Scientist: What surface does this binder cover on its target, the MD-2-related lipid-recognition domain-containing protein from Schizophora?

Colleague: The binder's two helices lie across a target helix, several strands and nearby loops. All structures and binding effects here are computational estimates that experiments would have to confirm.

Scientist: The target sequence is: MRGFFVYYLKILWAFLVINESIASVTKLSPENVYKKILSLRSLPFEDCGSLYNVNYLNIESCSKVPCSMTRNSTVKVTVLFDDNGNGVSFLKHEVRWVFTYLKTKAAISPDPCDGDHNCILNVNESKSYWANIYVNPTLPVMRGSMLWEAKDENNKNLICFEVPVVITE

The starting binder, 72 residues long, is: SSEEEERREQIEALRFARKNFAAALERRRARRRRARASGSSTPESEERAEATESFLLEMIRLIQREIERLEA

Predicted starting complex, target first:
């Protein structure tokens, strides 16, 4: 009798926890977005001709520029932008590492926008997405930049920014 | 670097973000003015524009409040 009661309570508790998690999926208010900005440390960046407004940039484990990028690591990049009412129907990333003598493609994994656009979230009329960038161990250990381009179907830069980086062992 | 230098860098990052949100707000206001001038505004589009501008304004106000707190 006691074993069934305890088992039933554990099942009931699991259902309640699951329902609370589902119920806690809510719209982000300005206050919640602001708290996230404070907790994730927004970074300055150089805008290179974005058609949309890039409002916020975070790079995981980077609290100031130049960002230290450890070889053979994966770094999460989060972008918040305003589309100026134009929407996002297509978003193809072309991310590059830029050094004095070398410009080479960066690997994104997973691709946050593979053509179905499930990766882009609306945050009270703003849009947000993230991507993981692989720091290839063949990159030179030196100062450079990360050039981030996200293009529409007409090859126009919806998003374009550049961030100083230092590749480290 | 000191806690003071990190606080100053945080303030500069917040000012940068505030500038970006302000630019987004101005572009939204310009789009709204063009829609009104061309007669393409609807009650629905005006409601969306108002919600968007209110969100951007509130973000700017919240960022400004944090800058003031850090500078105090």

Take the binder swaps A13→S and F21→L. In the first helix, A13 grazes the target's S42, and F21 rests on its N55 and L80. How does predicted binding shift, if at all?

Colleague: Sharply downward, with no reliable pose. Leucine may not fill the ring's space, but serine also makes a small site more polar, so either could be responsible.

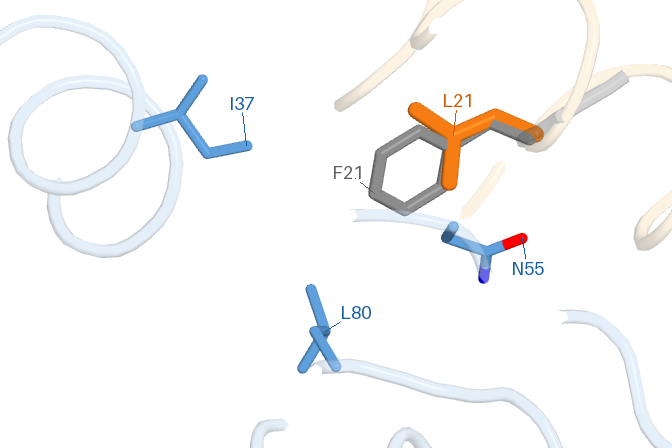
F21→L overlaid on the earlier pose near target I37, N55 and L80, with the old side chain gray, the new one orange and target residues blue. The close-ups each come from a single predicted structure, whose polar contacts are dashed; the text counts only contacts that most of the models share.

Scientist: Are F16→L and R31→K an upgrade? F16 lies against the target's P44 and F45. R31 touches its G85 and hydrogen-bonds to N86 and the N84 backbone.

Colleague: No, a large predicted downgrade, without a convincing placement. Leucine lacks a flat face for proline and phenylalanine, and lysine offers fewer hydrogen bonds than arginine. This design can't separate the two.

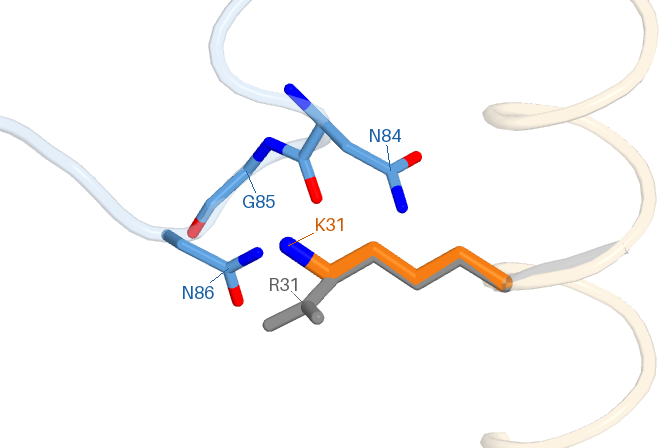
R31→K overlaid on the earlier pose beside target N84, G85 and N86.

Scientist: Would binding be better or worse after F21→Q and F55→L? F21 meets the target's N55 and L80, while F55, in the second helix, meets its P30, V123 and N124.

Colleague: Much worse, apparently: the model finds no dependable complex. Removing an aromatic ring from each helix probably sacrifices too much nonpolar packing.

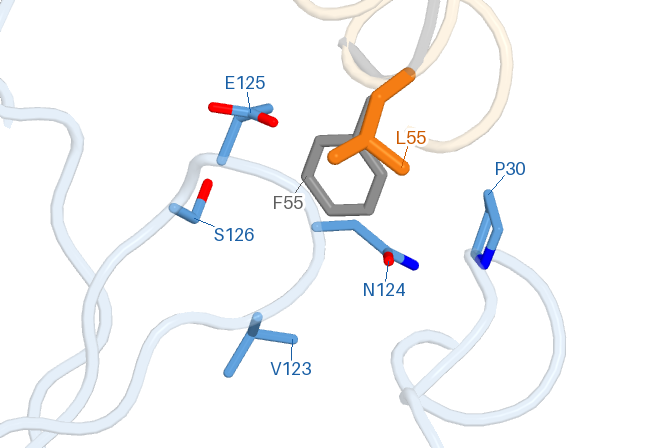
F55→L overlaid on the earlier pose among target P30, V123, N124, E125 and S126.

Scientist: What shift comes with F16→Y and R27→H? F16 covers the target's P44 and F45, and R27 hydrogen-bonds to its N53 and L51 backbone.

Colleague: A steep predicted drop, with the pose unresolved. Tyrosine's hydroxyl may not suit that nonpolar patch, or histidine may be too short to replace arginine's bonds.

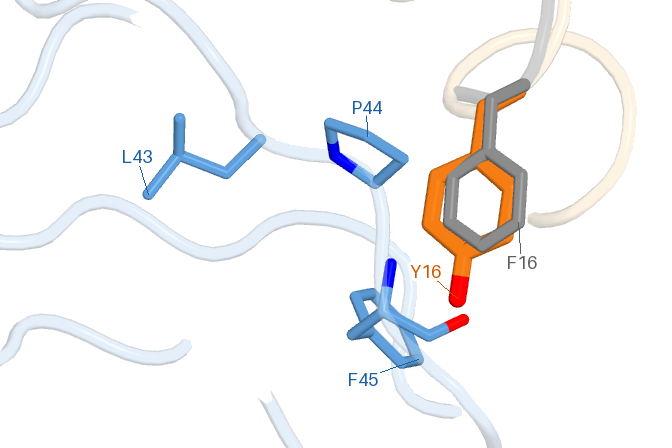
F16→Y overlaid on the earlier pose near target L43, P44 and F45.

Scientist: Is F16→L with M59→I an upgrade? Besides F16 on the target's P44 and F45, that involves M59 on its P30 and V33.

Colleague: No, a major computed downgrade, again with no trustworthy pose. Both designs containing F16→L fare badly, which casts suspicion on it, though branched isoleucine might also fit poorly here.

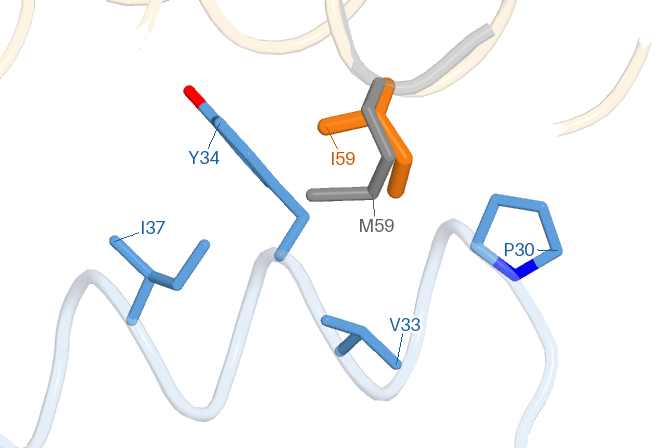
M59→I overlaid on the earlier pose near target P30, V33, Y34 and I37.

Scientist: Better or worse with F16→M and I63→V? F16 has those same partners, and I63 leans on the target's Y34.

Colleague: Far worse in the prediction, and the binder's position is uncertain. Leucine, tyrosine and methionine at 16 all accompany large losses. That suggests phenylalanine suits the target's P44 and F45, although each replacement comes with another swap.

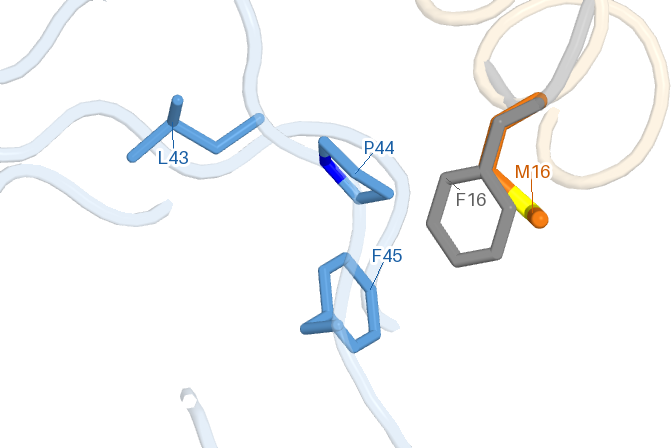
F16→M overlaid on the earlier pose beside target L43, P44 and F45.

Scientist: Does binding shift with N20→D and L56→V? N20 touches the target's N55 and hydrogen-bonds to its V54 backbone. L56 only brushes its D82 and S126.

Colleague: It is predicted to fall a long way, leaving no credible pose. Aspartate cannot donate a hydrogen bond as asparagine does, and valine is less comfortable in helices than leucine. Either might matter.

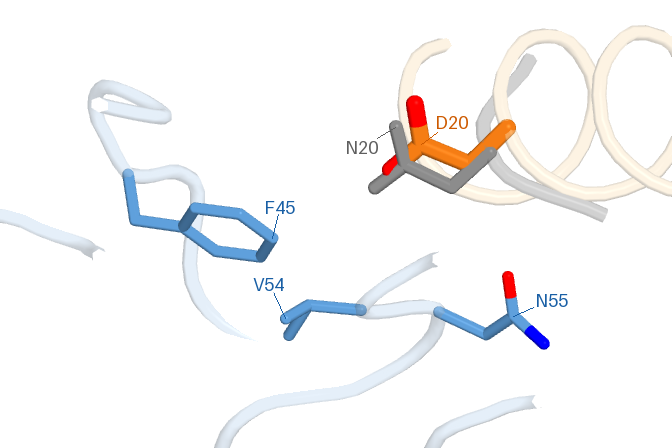
N20→D overlaid on the earlier pose near target F45, V54 and N55.

Scientist: Are R27→K and M59→V an upgrade? R27 bonds to the target's N53 and L51 backbone, and M59 contacts its P30 and V33.

Colleague: No, more of a predicted sidegrade, so the starting binder remains the best design so far. K27 keeps the N53 bond and touches N84, but loses L51. V59 retains only P30, which the binder's L62 leaves. Both swaps seem tolerable here, unless their effects cancel.

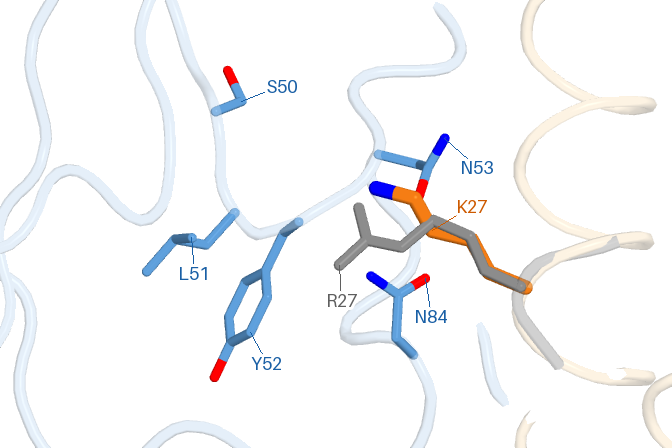
R27→K beside target S50, L51, Y52, N53 and N84.

Scientist: Would E58→R alone bind better or worse? E58 sits against the target's P30.

Colleague: Better, the model says, and this becomes the best design so far. R58 packs against the target's Y34, and R27 gains N84, although the binder's F55, L62 and E66 give up some contacts. Replacing a negative charge with a positive one near the target's E31 plausibly helps.

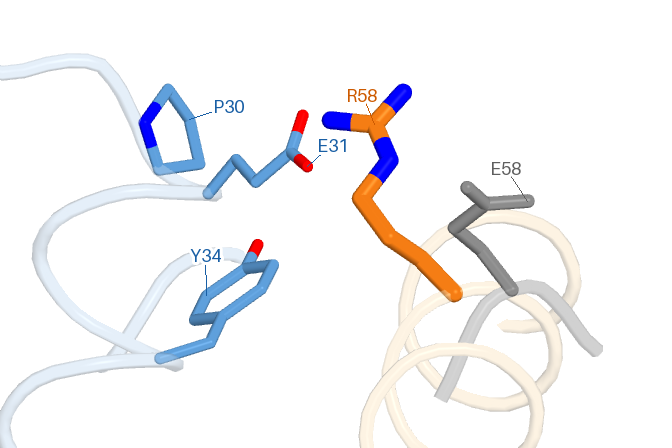
E58→R near target P30, E31 and Y34.

Scientist: Building on that, how does binding shift with R65→K? R65 has no lasting target contact.

Colleague: It isn't predicted to shift appreciably, and R65 stays. Lysine finds no lasting partner either and preserves the charge, so the interface probably changes little.

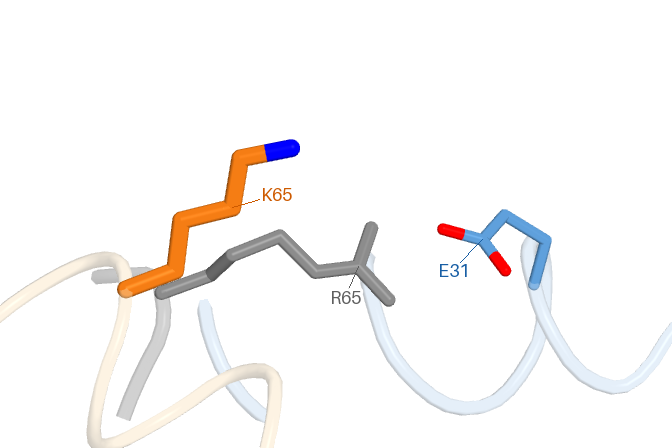
R65→K with the target's E31.

Scientist: Is R28→N an upgrade? R28 forms salt bridges with the target's D82 and D83 and lies against its N84.

Colleague: No, a severe predicted downgrade, with no well-defined pose. This single swap gives clear evidence that the position matters. Short, neutral asparagine presumably can't replace a long positive side chain at that acidic patch.

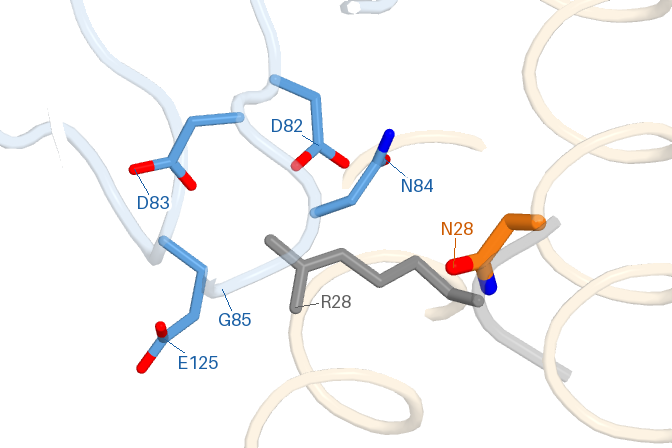
R28→N near target D82, D83, N84, G85 and E125.

Scientist: Better or worse after A13→F and R65→N? A13 just skims the target's S42 and P44, while R65 has no steady partner.

Colleague: Much worse, as modelled, and no pose can be trusted. I suspect the ring crowds the target's loop, though losing the charge at 65 could contribute.

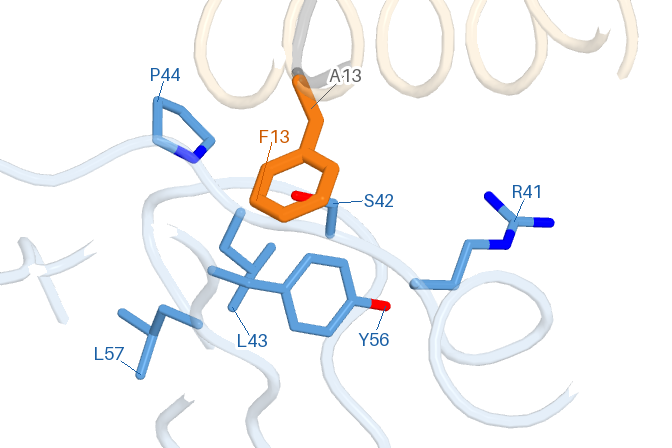
A13→F overlaid on the earlier pose near target R41, S42, L43, P44, Y56 and L57.

Scientist: What shift follows R31→K with M59→V? R31 bonds to the target's N86 and N84 backbone and touches G85. In the best design so far, M59 rests on its Y34 and L38.

Colleague: Predicted binding moves upward, and both swaps carry forward. K31 keeps N84 but drops G85 and N86. V59 meets P30 and V33, and the binder's N20 gains a bond to the target's N55 backbone. The helices may settle more favorably, but neither swap earns the credit alone. Lysine's acceptability here also points to F16→L as the trouble in their earlier pairing.

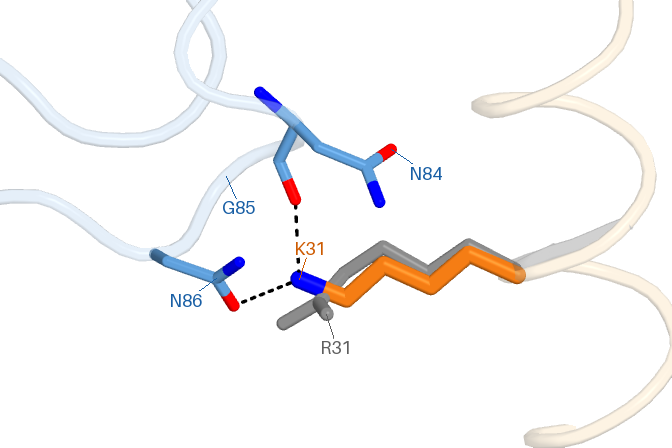
R31→K beside target N84, G85 and N86.

Scientist: Are R27→K and R58→E an upgrade? R27 bonds to the target's N53 and L51 backbone and touches N84. R58 now contacts its P30 and forms a salt bridge with E31.

Colleague: No, a large predicted downgrade. K27 keeps N53 and N84 but loses L51, and E58 keeps only P30. A new salt bridge from the binder's E9 to the target's K64 doesn't rescue it. Since R27→K seems tolerable in its other pairing and arginine helps at 58, the charge reversal near E31 is the likelier cause.

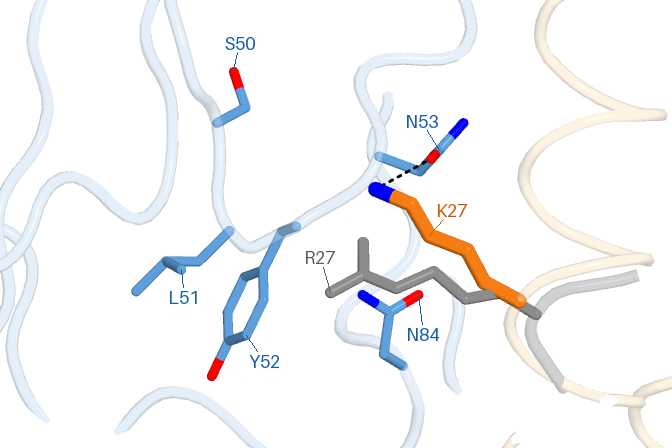
R27→K near target S50, L51, Y52, N53 and N84.

Scientist: Would T52→S and I63→L bind better or worse? T52 packs against the target's N124 and bonds to its backbone, and I63 now touches its I37.

Colleague: Better, by the prediction, making this the best design so far. Yet S52 only grazes N124 and E125, and L63 hardly reaches L38. Elsewhere, the binder's F55 gains the target's N124 and L62 gains K35, while K31 loses its packing on N84. The contacts don't clearly explain the gain. Removing two side chains that branch near the backbone may ease the second helix into place.

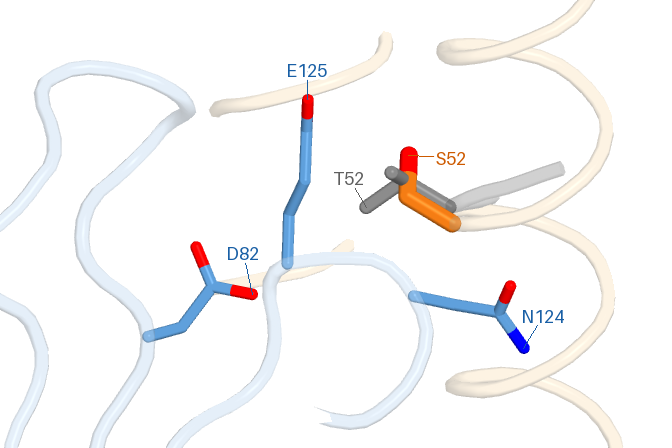
T52→S near target D82, N124 and E125.

Scientist: How does binding shift with Q10→D and A51→Y? Q10 lies against the target's R41, and A51 lightly touches its N124.

Colleague: Downward, in the model, so neither is kept. D10 forms a salt bridge with R41, and Y51 packs on N124. But the binder's F21 loses the target's L38 and Y56, and its R48 loses a salt bridge with E125. The new contacts may come at the expense of the overall fit.

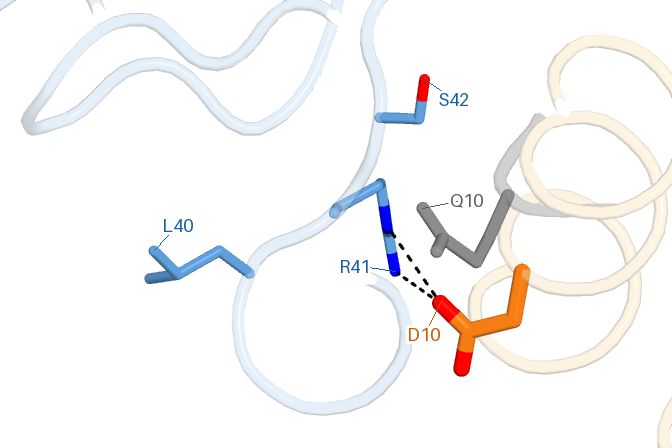
Q10→D beside target L40, R41 and S42.

Scientist: Is A13→M an upgrade? A13 now nestles against the target's S42, with a hydrogen bond involving the backbone.

Colleague: No, a predicted downgrade, even though methionine reaches R41, S42, P44 and K64. Serine and phenylalanine here also appear in poorer designs, albeit with other swaps. Alanine probably lets the helix sit close to this loop without adding a polar group.

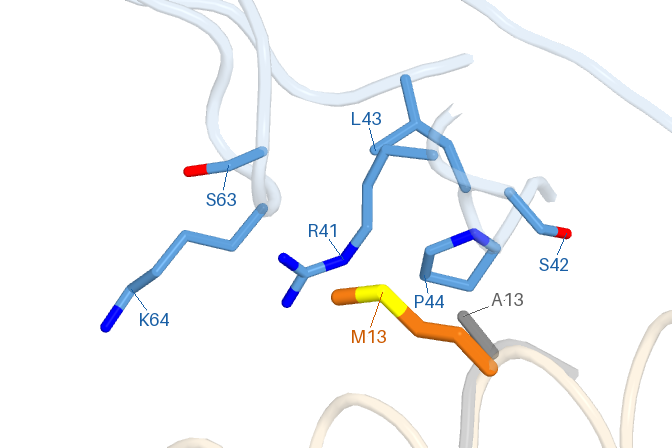
A13→M among target R41, S42, L43, P44, S63 and K64.

Scientist: Better or worse with F21→Y and K31→Y? F21 now nests among the target's Y34, L38, N55, Y56 and L80, and K31 bonds to its N84 backbone.

Colleague: Far worse, apparently, and the modelled pose changes. Y21 meets V33 and I37 and hydrogen-bonds to N55 and D82, while Y31 has no stable contact. The added hydroxyl may draw the ring out of its largely nonpolar site, but the lost N84 bond could matter too.

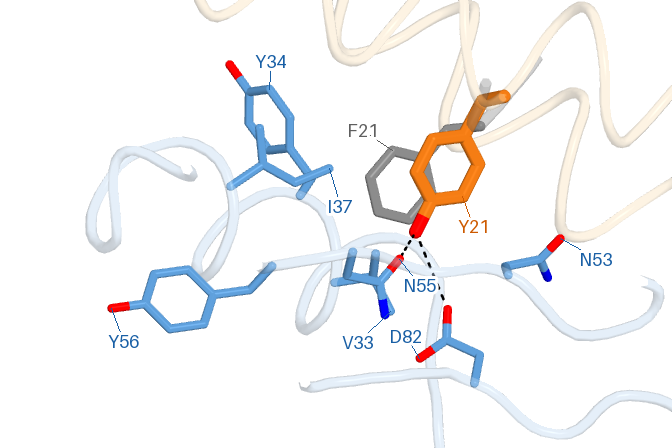
F21→Y near target V33, Y34, I37, N53, N55, Y56 and D82.

Scientist: Which design comes out best overall?

Colleague: The one carrying R31→K, T52→S, E58→R, M59→V and I63→L. It is predicted to bind far better than the start, with a confidently modelled interface. Its sequence is: SSEEEERREQIEALRFARKNFAAALERRRAKRRRARASGSSTPESEERAEASESFLLRVIRLLQREIERLEA

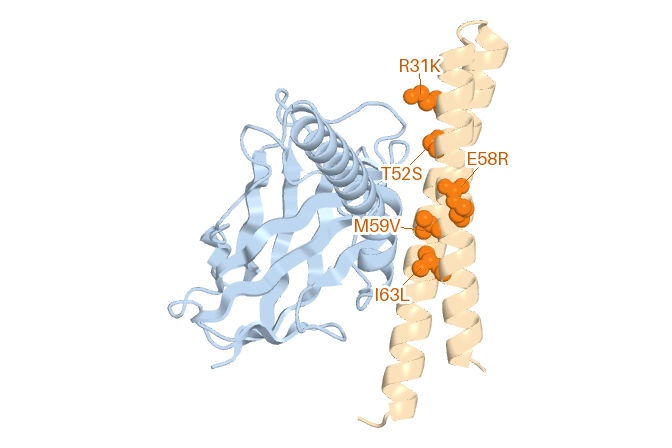
The whole final complex, with the target pale blue, the binder pale orange and side chains that differ from the start as orange spheres.

Scientist: So what does this target want from a binder?

Colleague: The predictions favor an aromatic core: binder F16 on the target's P44 and F45, F21 among Y34, L38, Y56 and L80, and F55 against Y34, V123 and N124. That evidence comes from paired swaps. Single swaps speak more directly for R28 at the target's acidic D82, D83 and E125, for R58 near its E31, and for a small alanine at 13 beside its S42.

Around these, they favor hydrogen-bond donors: binder N20 toward the target's N55 backbone, R27 toward N53 and L51, and K31 toward N84. Binder S52, V59 and L63 belong to favorable pairs, with their individual contributions unknown, while position 65 accepts arginine or lysine.

The predictions argue against replacing the core phenylalanines, enlarging position 13, putting a short neutral residue at 28 or placing an acid at 58. They also caution against chasing extra contacts, which can accompany a poorer overall fit.